Substitutions in a minibinder against a DUF3310 domain-containing protein

The target is a DUF3310 domain-containing protein from the Terrabacteria group.

Target sequence: MTDNINHPEHYESGPYECILLTEKCSFNVGNMIKYVWRHRLKNHPVEDLQKALWYARRAKEDSEAFGPCRRAFRYTSNMDTGTFEWPGTDFKTLLNIKKNFCQTPAEKQFYDALMTENSDKAIEALETLIKEAEQ

Starting binder sequence: GKLSKEELKRILKALAKRIEELAEDLEAFKEFAGIDINDEDIQKRFQEVFRELFQAYREVKREYERQ

This is the structural model for those sequences.
């Protein structure tokens, strides 16, 4: 019998809280990232990855940036009107840090796709992750 | 009293630099030692330090933006 009680810290594992990435993104792209981030931490990894893929396809259909967006700007703004993200806390640095803790090449490929905001490569990595999780 | 906006900015810059240095150290450690990213002890140690640095950064940034 699997434990059906989830603790927040199980789903917030990693070098920083997932919200540091997702708060910079649109709703669809943020949810895509959230479900990839947590899929190994929950009882239903295939289901989480399928949700991530659904959000990725919606974001692509709506031509949303697979990276930071203007709606999330207030969360990514730095200390002045030119807004600065210091080299240690900007979106790409966060992705590079996260990649060091990925468990499989497909997970790393997913975050690599976000480095170039490449929706097709992100979706390809998600499809690979789903195949792997089904095995 | 309270830290000035200039002092908070200096602290933010220092924390961001420490995060960048830690990320560089992790990359160098992996390259030099050939350590698999799945090594549980190594992963835990780096994750804990990153988490503390990011937490401190967020706390100071929140105060900076409040002023």
């Amino acid at each position: 019998m699997t434990d059906n009680i989830n603790h927040p810290e199980h789903y917030e594992s990693g070098p920083y809280e997932c919200i540091l990435l997702t708060e910079k993104c649109s709703f669809n792209v943020g949810n895509m990232i959230k479900y990839v981030w947590r899929h190994r931490l929950k009882n239903h990894p295939v289901e989480d990855l399928q949700k991530a893929l659904w959000y990725a396809r919606r974001a692509k259909e709506d031509s949303e940036a697979f990276g930071p967006c203007r709606r999330a700007f207030r969360y990514t703004s730095n200390m002045d009107t030119g807004t600065f993200e210091w080299p240690g806390t900007d979106f790409k640095t966060l992705l590079n840090i996260k990649k060091n803790f990925c468990q499989t090449p497909a997970e790393k490929q997913f975050y690599d796709a976000l480095m170039t905001e490449n929706s097709d490569k992100a979706i390809e990595a998600l499809e690979t992750l789903i195949k792997e999780a089904e095995q | 009293g309270k830290l000035s906006k200039e002092e908070l900015k200096r602290i933010l810059k220092a924390l961001a630099k420490r995060i960048e240095e830690l990320a560089e150290d992790l990359e160098a450690f992996k390259e030099f030692a050939g350590i698999d990213i799945n090594d549980e002890d190594i992963q835990k140690r780096f994750q804990e330090v990153f988490r503390e640095l990011f937490q401190a950064y967020r706390e100071v940034k929140r105060e900076y933006e409040r002023q």

None of these binders has been made or tested, and all structures and binding effects are predictions.

The first candidate carries F46Y and Y64R, both in the binder's second helix. Following these substitutions, it is predicted to bind more weakly than the starting design. Tyrosine 46 rests on target F101, as the phenylalanine does, and R64 trades a glancing contact with target M79 for a salt bridge to D80. A hydroxyl may be costly beside that hydrophobic ring, but the two effects cannot be separated. Neither substitution is kept.

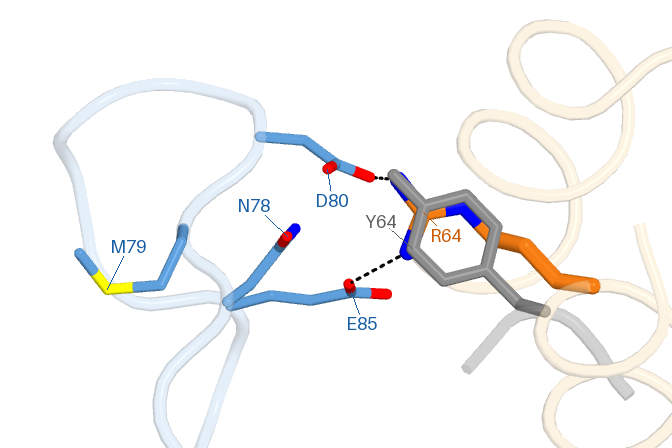
Y64R near target M79 and D80, with the old side chain gray, the new one orange and target residues blue. Dashes in these pictures mark polar contacts in a single prediction; the text counts only contacts that most of the models share.

The next candidate combines K9R, A16L and I19Q in the first helix with Q47H in the second. Against the starting design, its predicted binding is far weaker, and it is dropped. Originally, K9 lies against target W86, A16 and I19 graze the region around target G88, and Q47 meets target G14, P15 and F101. The variant cannot be placed reliably, so no new contacts explain the loss.

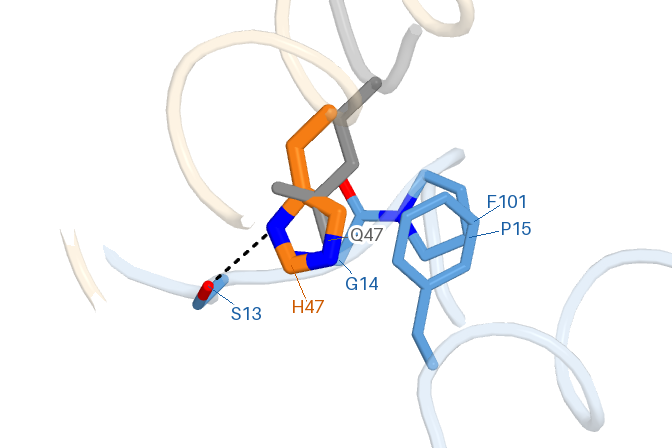
Q47H with target S13, G14, P15 and F101.

According to the structural model, K9G and K13H in the first helix leave binding about the same. Both lysines lie against target W86. Histidine preserves that contact, glycine nearly gives it up, and binder E27 loses its hydrogen bond to target N100. Neither lysine seems essential, but the starting design stands.

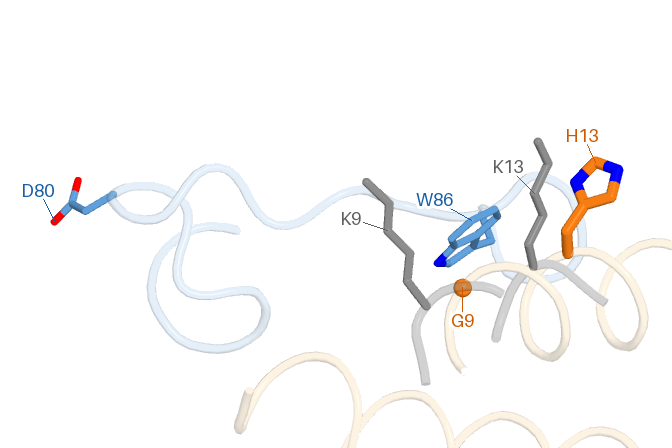
K9G and K13H with target D80 and W86.

The candidate with E20Q, E24K, N38S and E65L, set against the starting design, is predicted to be a roughly equivalent binder. Q20, in the first helix, settles against target P87 and G88, which the glutamate only brushes. The other three new residues make no lasting contact, and binder E27 no longer bonds to target N100. The closer fit at the loop brings no evident net benefit, and nothing is carried forward.

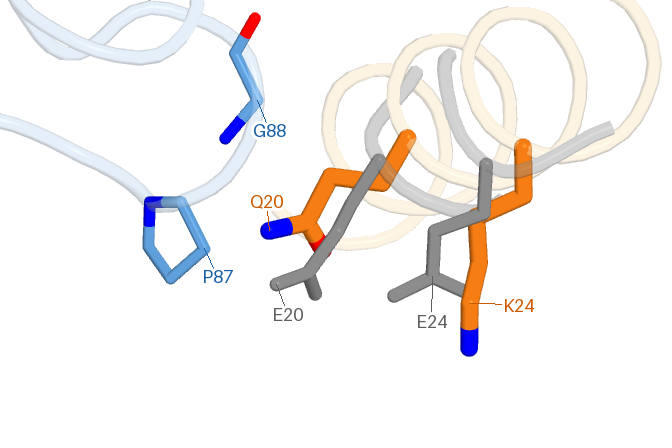
E20Q and E24K with target P87 and G88.

The computed outcome of F54Y and K61L, in the second helix, is a complex of about unchanged stability. Y54 keeps the phenylalanine's place among target Y16, L20, T89, L94 and I97 and adds a hydrogen bond to the G88 backbone. L61 meets target W86, whereas the lysine skims T76, and binder E27 loses its bond to target N100. The largely hydrophobic pocket appears to accept a hydroxyl that finds a partner, though the pair is not adopted.

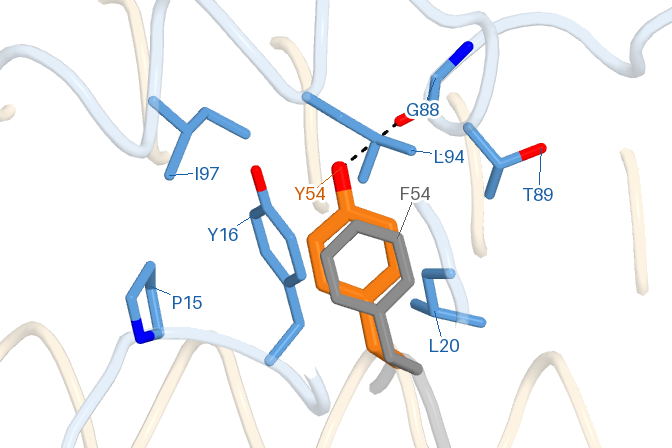
F54Y among target Y16, L20, G88, T89, L94 and I97.

Following A16R, E20Q and L26V in the first helix and R58A in the second, the binder is expected to bind about as strongly as before. Where alanine grazes target G88, R16 reaches target W86 and forms a salt bridge with D90. Meanwhile, A58 gives up the bridge to target E17, the shorter V26 keeps target N100 but loses F101, and Q20 has no stable contact. The binder shifts and sheds other contacts with target W86, T89 and N100. Gains may offset losses, and the starting design remains.

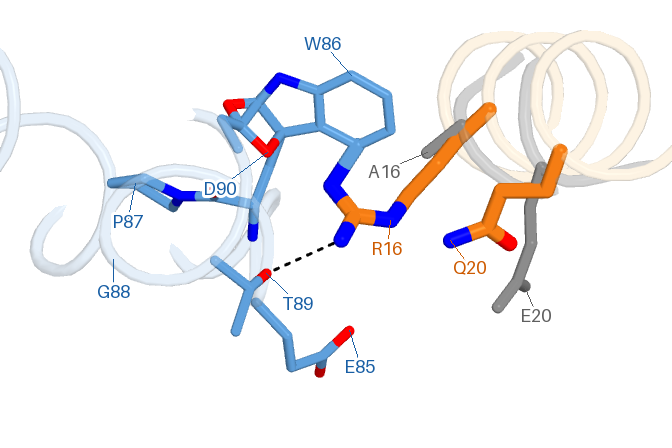
A16R and E20Q with target W86, P87, G88 and D90.

Another candidate has K13E, A16G and E20K in the first helix and I37N in the connecting loop. It and the starting design are predicted to bind about equally. E13 leaves target W86 and N37 loses a faint contact with target N100, while G16 stays marginal and K20 comes to rest on target G88 and T93. Binder K30 moves its hydrogen bond to the backbone of target N100, and binder F46 parts from target F101. These exchanges seem tolerable, but none is kept.

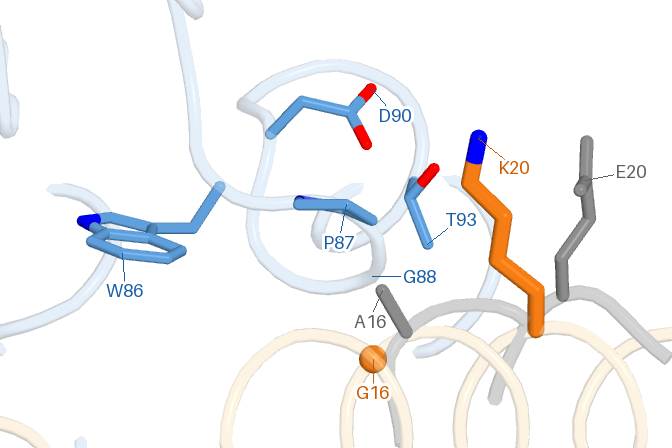
E20K and A16G with target P87, G88 and T93.

In the structural model, I37N with R51Q has little effect on binding. N37 again makes no lasting contact. In the second helix, Q51 loses arginine's hydrogen bond to the backbone of target G14, but lies against P15 and retains the backbone-to-backbone bond with it, which needs no particular side chain. Binder Q43 gains a bond to the backbone of target N100, while binder F46 and Q47 lose target F101 and P15, respectively. The starting design is retained.

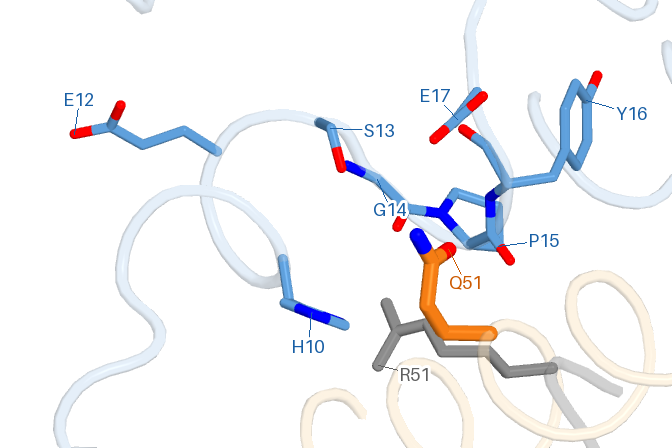
R51Q beside target S13, G14, P15 and Y16.

The candidate with I19G, Q43F, F50Y and F54Q, compared with the starting design, is a far weaker predicted binder and is discarded. No reliable arrangement emerges for it. In the starting complex, I19 is peripheral and Q43 touches target F101, while F50 covers target P15, I97 and F101 and F54 fills the neighboring pocket. Making those two central residues more polar, especially by removing the ring at 54, is a plausible but unisolated cause.

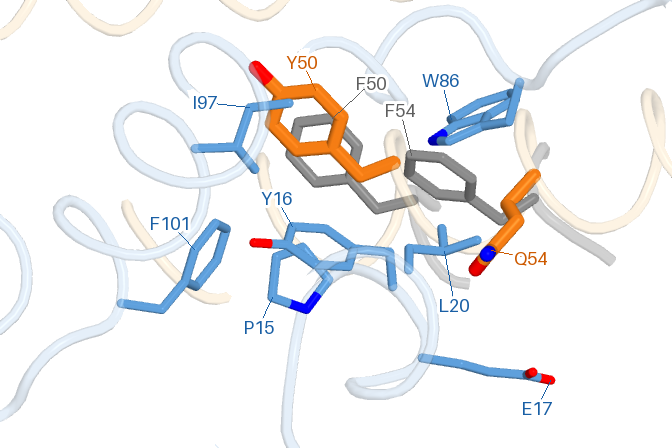
F54Q and F50Y with target P15, Y16, L20, I97 and F101.

The predicted outcome of L12F in the first helix and E65Y in the second is a less stable complex. Both original residues only skim the target. F12 now lies against target M79, W86 and P87, Y65 meets target W86 and bonds to the S77 backbone, and binder A16 gains target P87. These added contacts do not explain the decline, and they show that touching more of the target need not help. The pair is left behind.

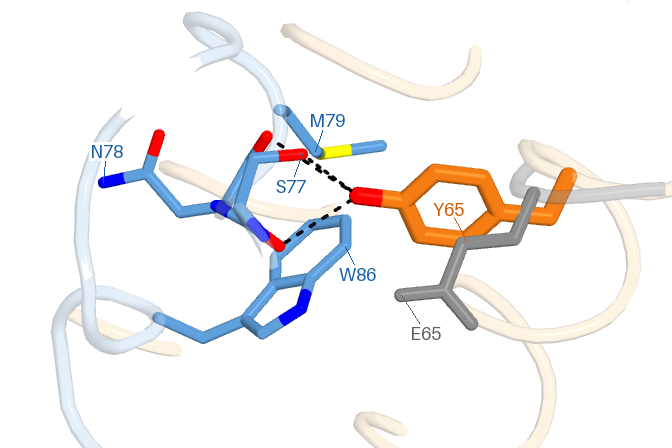
E65Y with target S77, N78, M79 and W86.

Following A16I and Q47V, the binder is predicted to hold the target more weakly. I16 loses alanine's light touch on target G88. V47 keeps target F101 but, unlike glutamine, does not reach G14 and P15, and binder Y57 no longer rests on target T89. A short, branched side chain may span the site at 47 poorly, although both new residues are also less suited to a helix. Neither is kept.

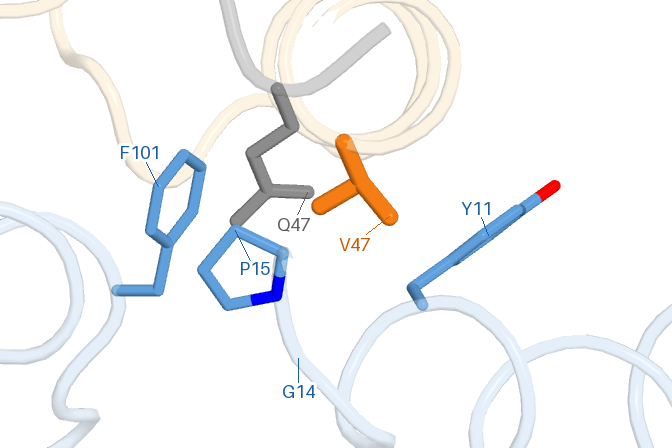
Q47V with target Y11, G14, P15 and F101.

The next candidate pairs E27D in the first helix with Q43M in the second. Versus the starting design, it binds tighter in the prediction. The shorter D27 preserves the hydrogen bond to target N100, M43 takes glutamine's place against target F101, and binder Q47 loses target P15. Flexible, nonpolar methionine may suit the aromatic ring better than an amide does, but neither substitution is tried alone. Both are carried forward in the best design so far.

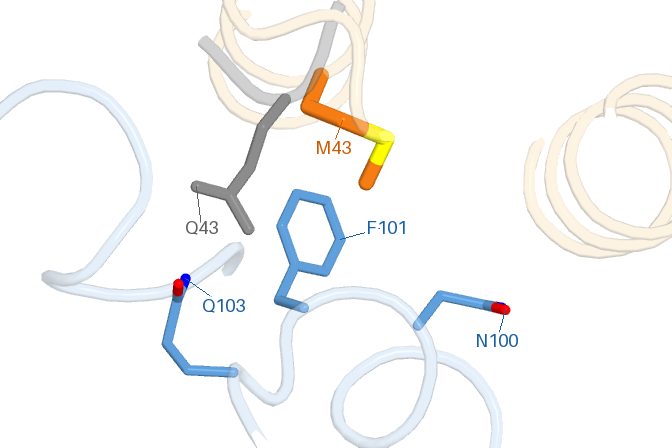
Q43M with target N100, F101 and Q103.

According to the model, adding E40P, Q47M, Y57F and K61R to the second helix greatly decreases binding. In the best design so far, E40 touches target Y11, Q47 bonds to the backbone of target H10 and G14, Y57 rests on target T89, and K61 has no regular partner. The variant has no dependable placement and is rejected. Methionine cannot reproduce glutamine's hydrogen bonds, and proline may disturb the helix, but both explanations are conjecture.

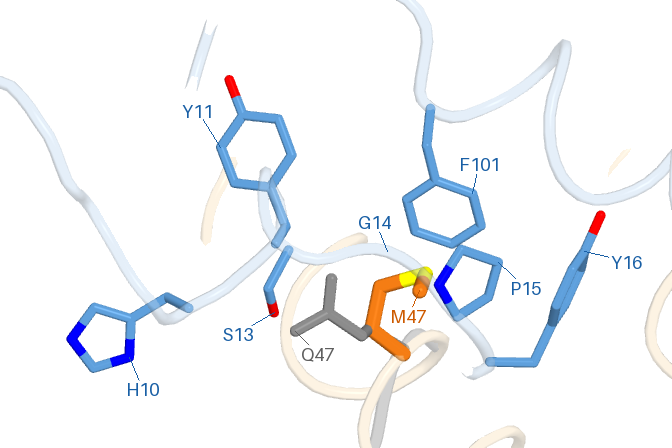
Q47M, laid onto the earlier design's pose, with target H10, Y11, G14 and F101.

The candidate with K5V, L12K, L26K and R51K, set against the best design so far, is predicted to be a far weaker binder. It too cannot be positioned with confidence and is dropped. Beforehand, K5 and L12 have no lasting target contact, L26 lies against target N100 and F101, and R51 bonds to the backbone of target G14 and P15. A charge at 26, beside a hydrophobic ring, is one possible cause.

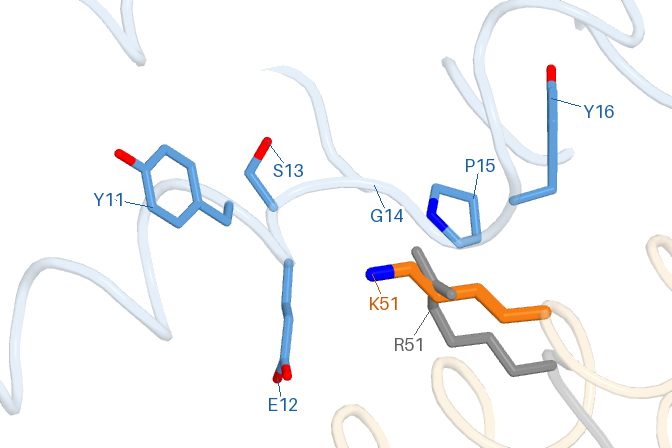
R51K with target S13, G14, P15 and Y16.

The modelled outcome of A23L, E40R, R51Q and Y64Q is a greatly destabilized complex. L23 still meets target I97, and Q51 keeps the bonds to target G14 and P15, but R40 loses target Y11 and Q64 a faint contact with target D80. The binder shifts, separating D27 from target N100 and F54 from target T89. Since R51Q is tolerated in an earlier candidate, suspicion falls on the others, perhaps on leucine crowding a space suited to alanine. None is adopted.

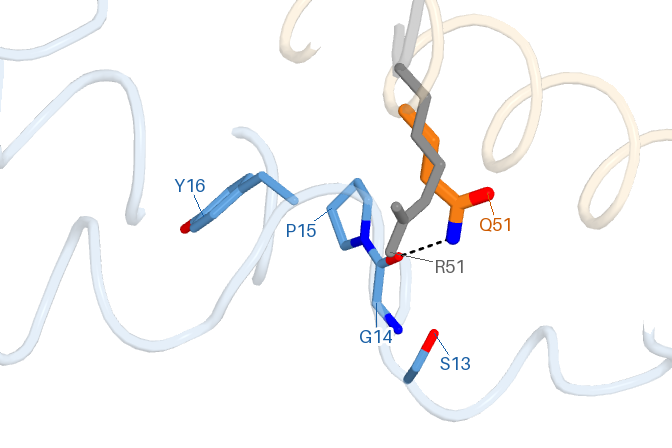
R51Q with target S13, G14, P15 and Y16.

Following L8A, E20L and E24N in the first helix and K61R in the second, the binder is predicted to bind more strongly than the best design so far. Binder L20 lies against target P87 and G88, which glutamate only grazes, and R61 forms a salt bridge with target E23 where lysine has no steady partner. Positions 8 and 24 stay off the interface. Binder M43 gains target N100, while binder F54 loses target T89. The nonpolar contact and the charge pair are likely contributors, though neither is isolated, and all four substitutions are kept.

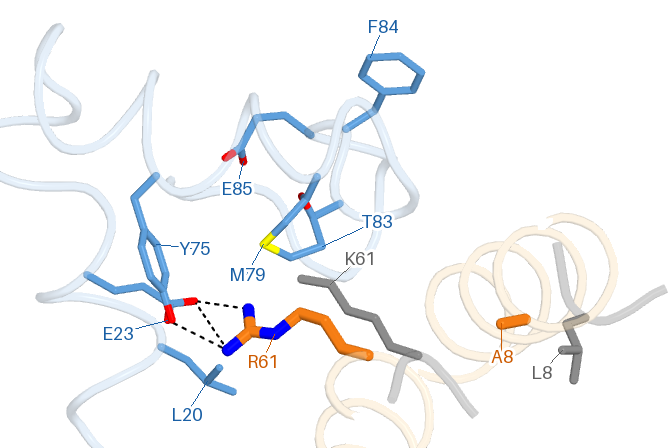
K61R and L8A with target L20, E23, Y75 and M79.

This candidate is the best overall. It differs from the start by L8A, E20L, E24N, E27D, Q43M and K61R, and its predicted binding is far stronger, with a confidently modelled interface.

Final binder sequence: GKLSKEEAKRILKALAKRILELANDLDAFKEFAGIDINDEDIMKRFQEVFRELFQAYREVRREYERQ

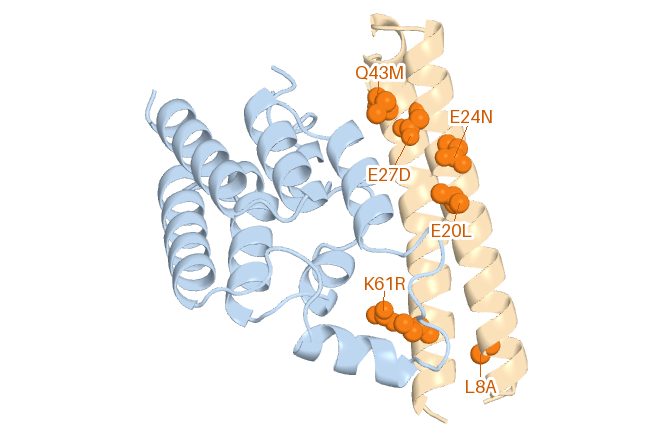
The whole final complex, with the target pale blue, the binder pale orange and side chains that differ from the start as orange spheres.

The predictions favor a binder with a hydrophobic center. Binder F50 covers target P15, I97 and F101, and an aromatic ring at 54, phenylalanine or apparently tyrosine, sits among target Y16, L20, L94 and I97. Around them, the favored design has a small alanine at 23 against target I97, leucine at 26 and methionine at 43 against target N100 and F101, and leucine at 20 against target P87 and G88.

At the rim, the predictions favor polar partners: binder D27 and K30 for target N100, binder Q47 and R51 along the target loop from S13 to P15, and binder Y57 on target T89. Arginines at 58 and 61 pair with target E17 and E23, although the first bridge can be lost alongside other changes at little predicted cost. Contacts near target W86 appear adjustable, and extra aromatic bulk there brings no computed gain. The changes to avoid, with the caution that each is seen only in combination, are replacing Q47, adding hydroxyls at 46 or 50, removing the ring at 54, placing a charge at 26 and enlarging the side chain at 23.